# Nanobody replacements against a peptidase M41 domain-containing protein

The target was a peptidase M41 domain-containing protein from Lentzea guizhouensis.

Target sequence: MMLNVSRRQSRQIELLTPAHHEAGHAVILVDGGISVESVQLFKSERGASRPYWGHVSTGLEVEECSRQQLEVCGVCAFAGAEAEAFYLMLVGFTQAEALDLAYSGAEDDLATLFREVLPRLRLQPEYLRSSAANAVHAQWPRIERIAAVLAVRMQVGPRDLG

Starting nanobody (VHH), numbered sequentially along the chain: QVQLQESGGGLVQAGGSLRLSCAVSGSISSIFALGWYRQAPGKQREFVASILNDGSTGYRDSVKGRFTISRDNAKNTVYLQMNSLKPEDTAVYYCNAFELSFVGGLKMRSYWGQGTQVTVSS

Predicted complex (target, then binder):
């Protein structure tokens, strides 16, 4: 009885965690004027540390971005983890636990920031992170709605993001 | 804590080369990215190059092909090899470490060296 409720709640958190991460990316991109073609969740391969992972497709190359679009991409690099952390706090994790869990899964986002985005910006990572936290809080109802749809459908498109 | 000490700056003729070094000490296992920024008088500090734990690199477009960042893990030192130097490369060069650590909670911050002057004369 208690085990069935715990497993069900645990599975929901395992799915909604990456859903909020990707919704954070997608909403911040769209709010910044960057079109998002799709957001997808995938089941991880056996042995992975996370049961699900996700991807946001824009079709835009970093080399083609305006300076304003590059700043949005920089903020977006932190927005996934910030949205994930906020979700984890809502389901009972402390702030310290939530941030630790969220950023332990954000290394690819940060690597892309350092390889692709920061070379074309004058902004520091700390500023971009602060901006992402603020934007995630300001956009939270939208992020939460998109994450809920994503967790059910495993994919959202432009109609869902609008 | 992370401490950074730059060396290798100086005066060089256009077309010349310099190699900057940055000795890294302290909480080295917590560093996600090491890199170089630069600041010319009256201008904002700008990204030059970075190297991540996995060895991947990023470069400002204006230095790509001329500058090479590398890391010697045995010496805890990051290098910037600067070739084909131009007067536009004149600046104070700062070593930077971006910390990402989960010991005792999330710690995410930049550390900076004191800077080393590079002057490229025509």
């Amino acid at each position: 009885m208690m085990l069935n409720v715990s497993r069900r709640q645990s599975r929901q958190i395992e799915l909604l965690t990456p859903a909020h991460h990707e919704a954070g990316h997608a909403v911040i991109l769209v709010d910044g004027g960057i079109s998002v073609e799709s957001v997808q969740l995938f089941k991880s391969e056996r042995g992975a540390s996370r049961p699900y992972w996700g991807h946001v497709s824009t079709g835009l190359e970093v080399e083609e971005c305006s300076r304003q679009q590059l700043e949005v991409c920089g903020v977006c690099a932190f927005a996934g983890a910030e949205a994930e952390a906020f979700y984890l706090m809502l389901v009972g994790f402390t702030q310290a636990e939530a941030l630790d869990l969220a950023y332990s899964g954000a290394e690819d986002d940060l690597a892309t920031l350092f390889r692709e985005v920061l070379p074309r910006l004058r902004l520091q990572p700390e500023y971009l992170r602060s901006s992402a936290a603020n934007a995630v809080h300001a956009q939270w109802p939208r992020i939460e709605r998109i994450a809920a749809v994503l967790a059910v459908r495993m994919q959202v498109g432009p109609r869902d993001l609008g | 804590q992370v401490q950074l000490q730059e060396s290798g700056g100086g005066l060089v003729q256009a077309g010349g080369s310099l190699r900057l070094s940055c000795a890294v000490s302290g909480s080295i296992s917590s560093i996600f990215a090491l890199g170089w920024y630069r600041q010319a008088p009256g201008k904002q500090r700008e990204f030059v190059a970075s190297i991540l734990n996995d060895g991947s690199t990023g470069y400002r477009d204006s230095v790509k092909g001329r500058f090479t960042i590398s890391r010697d893990n045995a010496k805890n030192t990051v290098y910037l090899q600067m070739n084909s130097l131009k007067p536009e490369d004149t600046a104070v060069y700062y070593c930077n470490a971006f910390e990402l650590s989960f010991v005792g909670g999330l710690k995410m911050r930049s550390y900076w060296g004191q800077g080393t002057q590079v002057t490229v004369s025509s």

All structures and binding effects here are model predictions, and experiments might show something different.

## G58A

The G58A mutant was predicted to bind about as well as the template (the best design so far, here the starting nanobody). Gly58 in CDR2 had only grazed the target's Phe114, Arg115 and Pro119. The added methyl group rested against Arg115, while the nanobody's Ser50 lost its hydrogen bond to the backbone of target Phe114. The small gain and loss may have cancelled, and the template was unchanged.

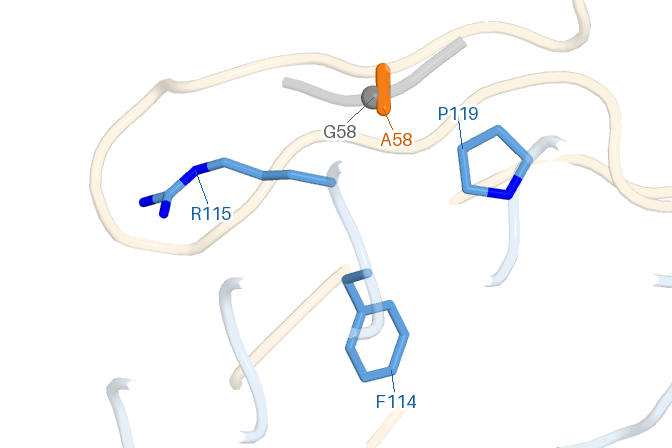
G58A beside target Phe114, Arg115 and Pro119, with the old side chain in gray, the new one in orange and target residues in blue. In every panel, a dashed line is a polar contact in that particular model; only those that persist from model to model count as bonds in the text.

## S110H

The predicted effect of S110H on binding was strongly negative. Ser110 in CDR3 had hydrogen-bonded to the target's Glu126 through both backbone and side chain. With histidine, the nanobody could not be placed reliably on the target. The polar ring may have fitted poorly where the small hydroxyl sat, but there were no dependable contacts to confirm this. Ser110 stayed.

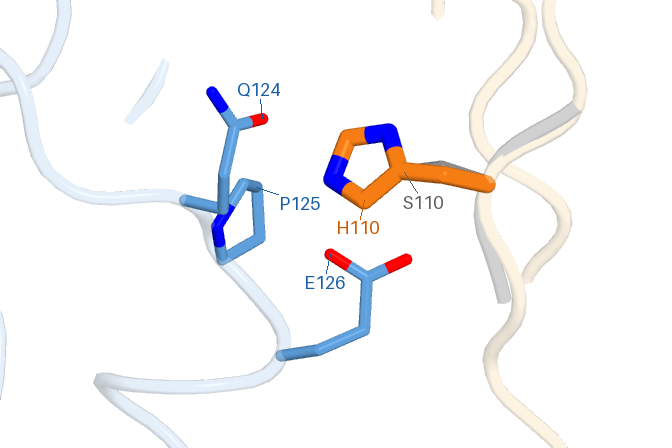
S110H laid onto the earlier design's pose, with target Gln124, Pro125 and Glu126.

## F98I

With F98I, affinity was expected to fall sharply. Phe98 in CDR3 had lain against the target's Phe114 and Pro125, both good partners for a flat aromatic ring. The isoleucine mutant had no trustworthy bound structure and was dropped. Since isoleucine is also hydrophobic, the site probably depended on the ring's shape or reach.

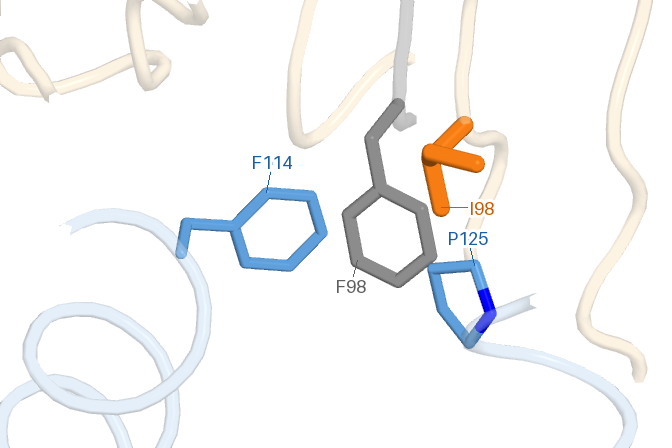
F98I with target Phe114 and Pro125.

## F98A

Modelling F98A suggested much poorer binding. Alanine removed the whole ring that had touched target Phe114 and Pro125, and the binding mode again became uncertain. This supported the inference that a smaller aliphatic group could not fill the space. The template kept Phe98.

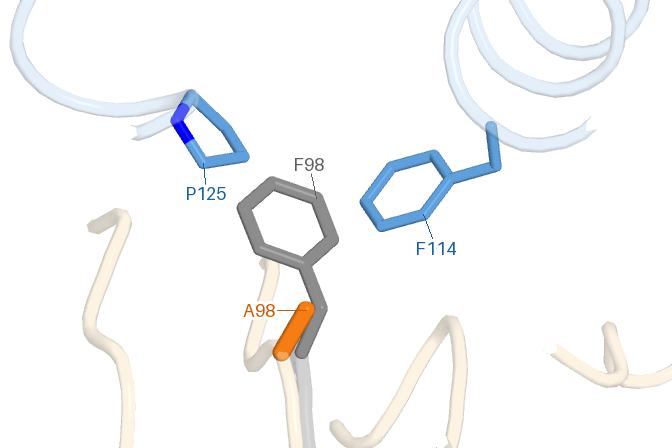
F98A with target Phe114 and Pro125.

## F102Q

Following F102Q, the nanobody was predicted to bind more strongly. Phe102 in CDR3 had leaned on the target's Asp100, Tyr103 and Ser104, a largely polar stretch of helix. Glutamine kept the contact with Ser104 and formed a hydrogen bond to the backbone of Tyr103. A polar side chain plausibly suited this surface better than a ring with no hydrogen-bonding groups. This mutant became the template.

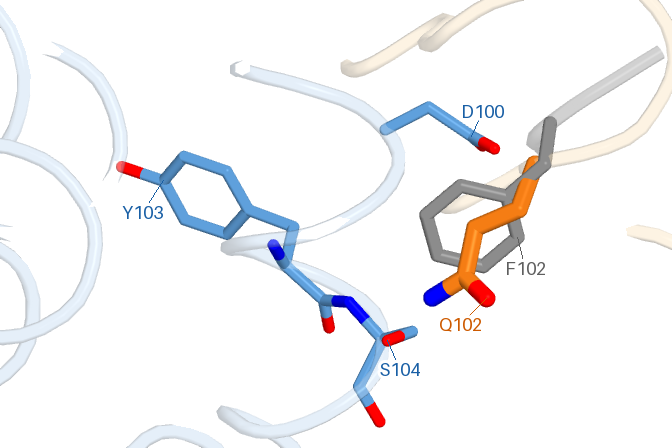
F102Q with target Asp100, Tyr103 and Ser104.

## L106F

When L106F was introduced, the computed verdict for binding was an improvement. Leu106 in CDR3 had sat against the target's Leu99 and Tyr103, and phenylalanine kept both partners. Elsewhere in the loop, the nanobody's Leu100 came into contact with Tyr103, while Gln102 lost touch with target Ser104. The broader ring may have covered this hydrophobic patch more fully and helped the loop settle around Tyr103. L106F was carried forward alongside F102Q.

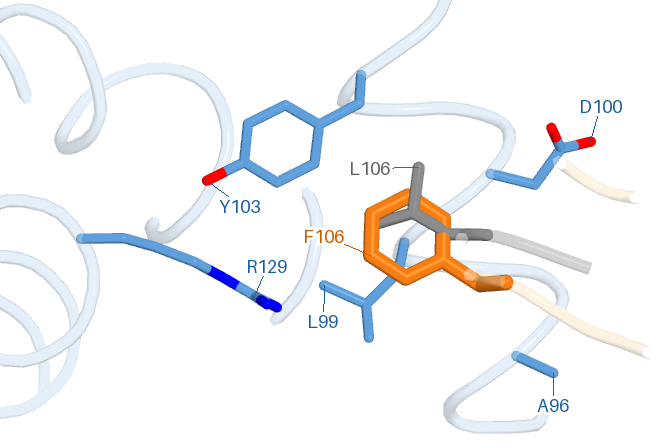
L106F with target Ala96, Leu99, Asp100, Tyr103 and Arg129.

## S110F

The S110F mutant was judged likely to bind about as well as the template. Serine's hydrogen bonds to target Glu126 gave way to ring packing against Pro125 and Glu126. The nanobody's Trp112 picked up a hydrogen bond to Glu126, and its Phe98 exchanged target Pro125 for target Leu110.

These new contacts apparently made up for the old ones. Serine's hydrogen bonds were therefore replaceable in the model, and bulk alone could not explain the histidine result. The template retained Ser110.

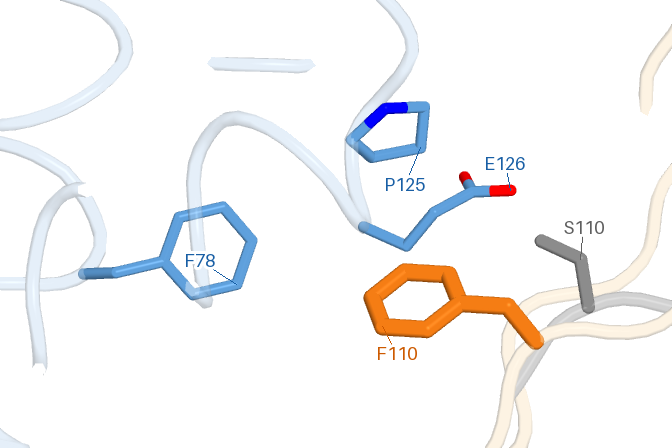
S110F with target Phe78, Pro125 and Glu126.

## L100G

The computed effect of L100G on binding was heavily negative. The nanobody's Leu100, in CDR3, had rested on target Tyr103, whereas glycine made no lasting contact. Other contacts shifted too. The nanobody's Phe98 reached target Phe78, Ser101 hydrogen-bonded to target Asp100, and Phe106 met target Arg129. Meanwhile, Phe32 left target Glu107, Gln102 left target Asp100, and Ser50 lost its bond to the target backbone.

Glycine probably both uncovered part of Tyr103 and loosened the loop, at a cost the new contacts did not repay. Leu100 stayed.

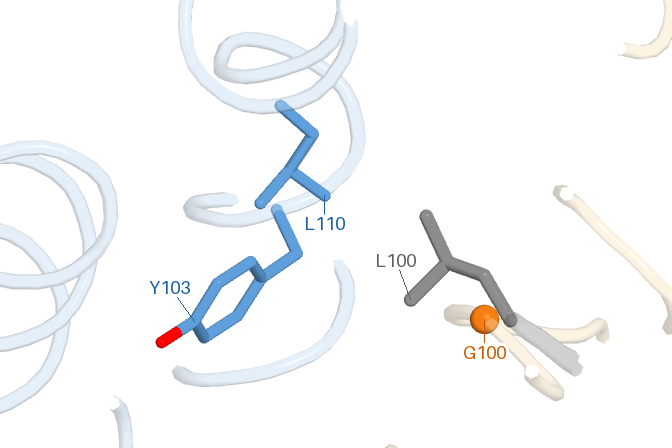
L100G with target Tyr103 and Leu110.

## A33Y

With A33Y, affinity was expected to drop steeply. Ala33 in CDR1 had touched the target's Phe114, which was also surrounded by the nanobody's Phe32, Leu52 and Phe98. The tyrosine mutant yielded no reliable complex and was set aside. A large ring may have crowded a spot where a methyl group sufficed.

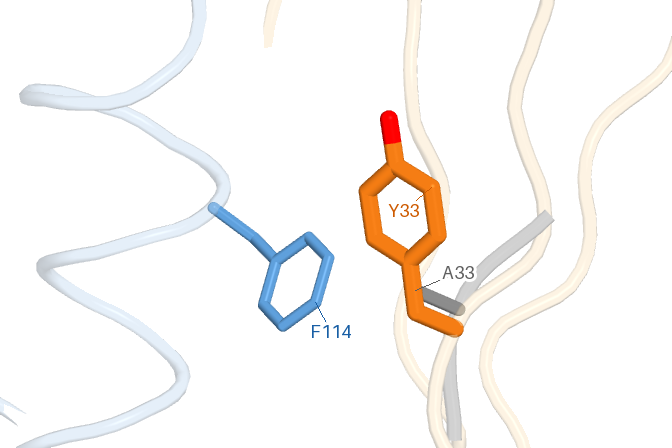
A33Y with target Phe114.

## A33Y and F98Y

Modelling A33Y together with F98Y pointed to far poorer binding. Both tyrosines kept their predecessors' partners on the target: Phe114 for Tyr33, and Phe114 and Pro125 for Tyr98. However, the nanobody's Phe32 lost target Glu107, Phe47 lost target Leu118, and Glu46 lost a salt bridge to target Arg122. The nanobody's Gln44 hydrogen-bonded to that arginine instead, while Phe106 gained contact with target Leu110 and a backbone hydrogen bond to target Arg129.

Extra bulk around Phe114 may have pushed the nanobody into a less favorable position. A33Y had already fared badly alone, so the effect of F98Y remained unknown. Neither replacement was kept.

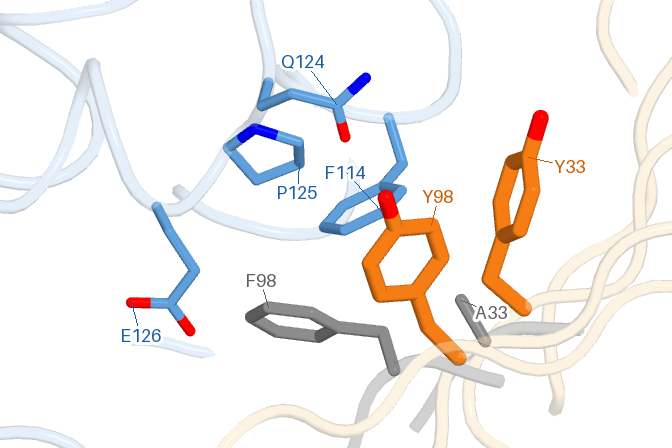
F98Y and A33Y with target Phe114, Gln124, Pro125 and Glu126.

## S56T

Following S56T, the nanobody was predicted to bind more weakly. Ser56 in CDR2 had nestled against the target's Arg115, but threonine held no consistent contact with the target. It retained the hydroxyl, so its branching methyl group may have disturbed the local fit. The template kept Ser56.

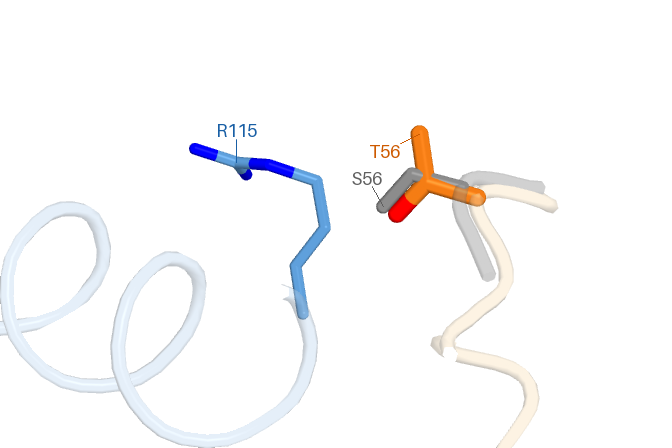
S56T with target Arg115.

## F32I

When F32I was introduced, the predicted verdict was a severe impairment of binding. Phe32 in CDR1 had spread across the target's Glu107, Leu110, Ala111 and Phe114, along one face of a helix. Isoleucine merely brushed Leu110. As at nanobody position 98, a branched aliphatic group seemed unable to cover the surface that a ring had, and the phenylalanine stayed.

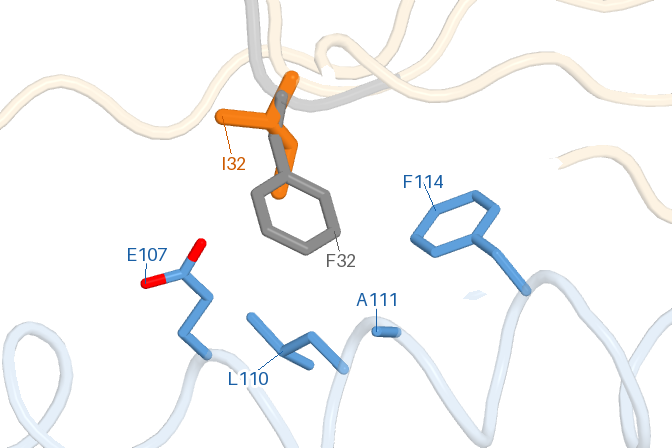
F32I with target Glu107, Leu110, Ala111 and Phe114.

## T57W and F98V

The mutant combining T57W and F98V was expected to bind far less avidly than the template. In CDR2, Trp57 only skimmed target Arg115, as threonine had. Val98 still touched target Phe114 but no longer reached Pro125. The nanobody's Met108 moved onto Pro125, and Phe106 gained contact with target Arg129 and a backbone hydrogen bond to target Asp100. Against this, the nanobody's Phe32, Ser50 and Leu100 lost their contacts with target Glu107, Phe114 and Tyr103, respectively.

Loss of the Phe98 ring was a plausible cause, given F98I and F98A, although T57W was never tested alone. Both replacements were dropped.

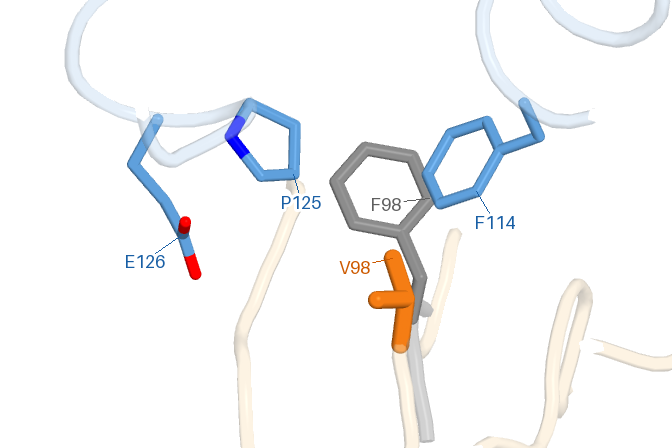
F98V with target Phe114, Pro125 and Glu126.

## S101D and Q102T

The joint effect of S101D and Q102T on binding was predicted to be positive. In CDR3, Ser101 had made no persistent contact, and Asp101 only faintly touched the target's Asp100. Gln102, which by then rested on Asp100, gave way to a threonine that fitted against Asp100, Tyr103 and Ser104. The backbones of the nanobody's Gly105 and Phe106 formed hydrogen bonds to target Asp100, and Phe106 also reached target Arg129. Ser50 lost its bond to the target backbone.

The pair may have shaped the loop so that its backbone could engage Asp100, despite the nearby negative charge of Asp101. Neither replacement could be credited separately, and both entered the template.

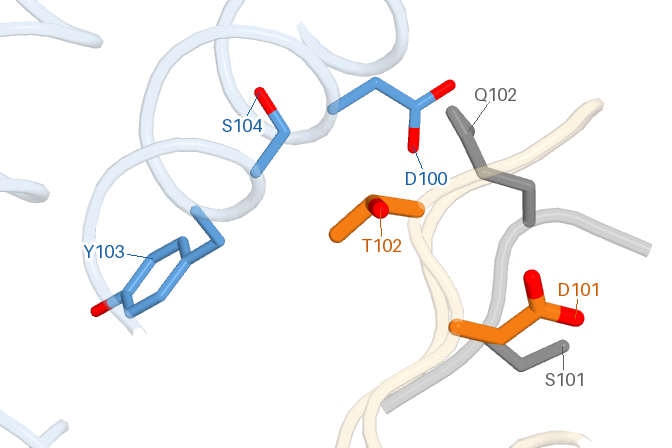
Q102T and S101D with target Asp100, Tyr103 and Ser104.

## G58R

With G58R, affinity was expected to decrease. Where Gly58 in CDR2 had made only glancing contact, arginine lay along the target's Arg115, hydrogen-bonded to its backbone and formed a salt bridge with target Glu116. The nanobody's Gln44 also gained packing and a hydrogen bond with target Arg122. But Glu46 lost its salt bridge to Arg122, Phe47 left target Leu118, and Ser56 left target Arg115.

Unlike alanine, the long arginine seemed to displace more useful contacts than it supplied. Gly58 stayed.

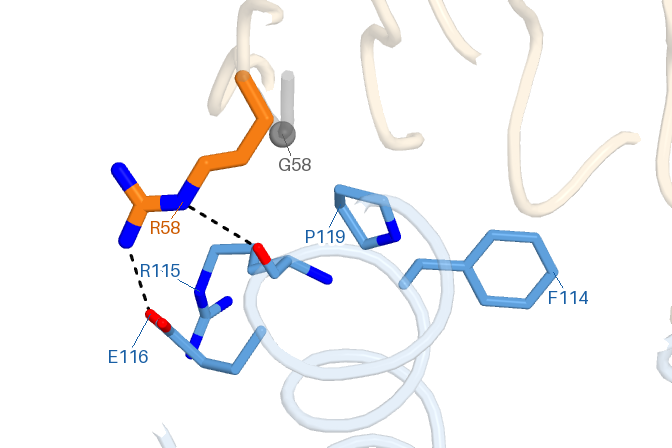
G58R with target Phe114, Arg115, Glu116 and Pro119.

## Final design

The best design carried S101D, F102T (by way of glutamine) and L106F, all in CDR3. It was predicted to bind far better than the starting nanobody, with a confidently modelled interface.

Final sequence: QVQLQESGGGLVQAGGSLRLSCAVSGSISSIFALGWYRQAPGKQREFVASILNDGSTGYRDSVKGRFTISRDNAKNTVYLQMNSLKPEDTAVYYCNAFELDTVGGFKMRSYWGQGTQVTVSS

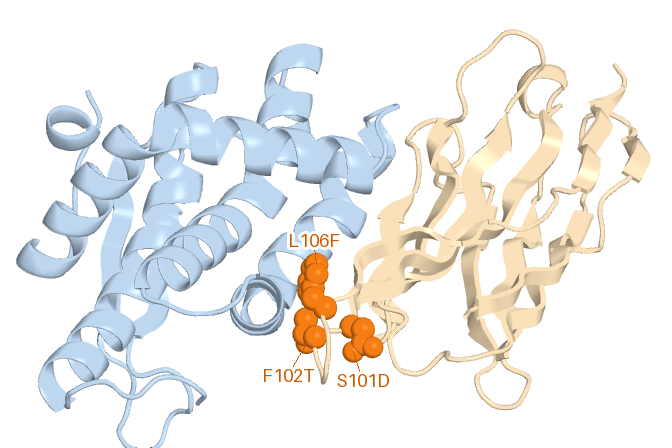
The whole final complex, with the target in pale blue, the nanobody in pale orange and side chains that differ from the start as orange spheres.

## What the target wants from a binder

Around the target's Phe114, the predictions favored aromatic rings at nanobody positions 32 and 98, with a small residue at 33. Around target Tyr103, they favored hydrophobic cover from the nanobody's Leu100 and Phe106. A polar residue at 102 suited the neighboring surface, and the best version paired Thr102 with Asp101 while the loop backbone hydrogen-bonded to target Asp100.

At the edges, the predictions preferred serine at nanobody position 56 and glycine or alanine at 58, and accepted serine or phenylalanine at 110. The framework also took part, with Phe47 against target Leu118 and Pro119, and Glu46 and Asp61 forming salt bridges with target Arg122 and Arg120, although these positions were never varied.

The predictions argued against aliphatic replacements for Phe32 or Phe98, and against tyrosine at 33, threonine at 56, arginine at 58, glycine at 100 and histidine at 110. New hydrogen bonds or salt bridges did not by themselves improve modelled binding, and the favored designs kept the packing around target Phe114 and Tyr103 intact.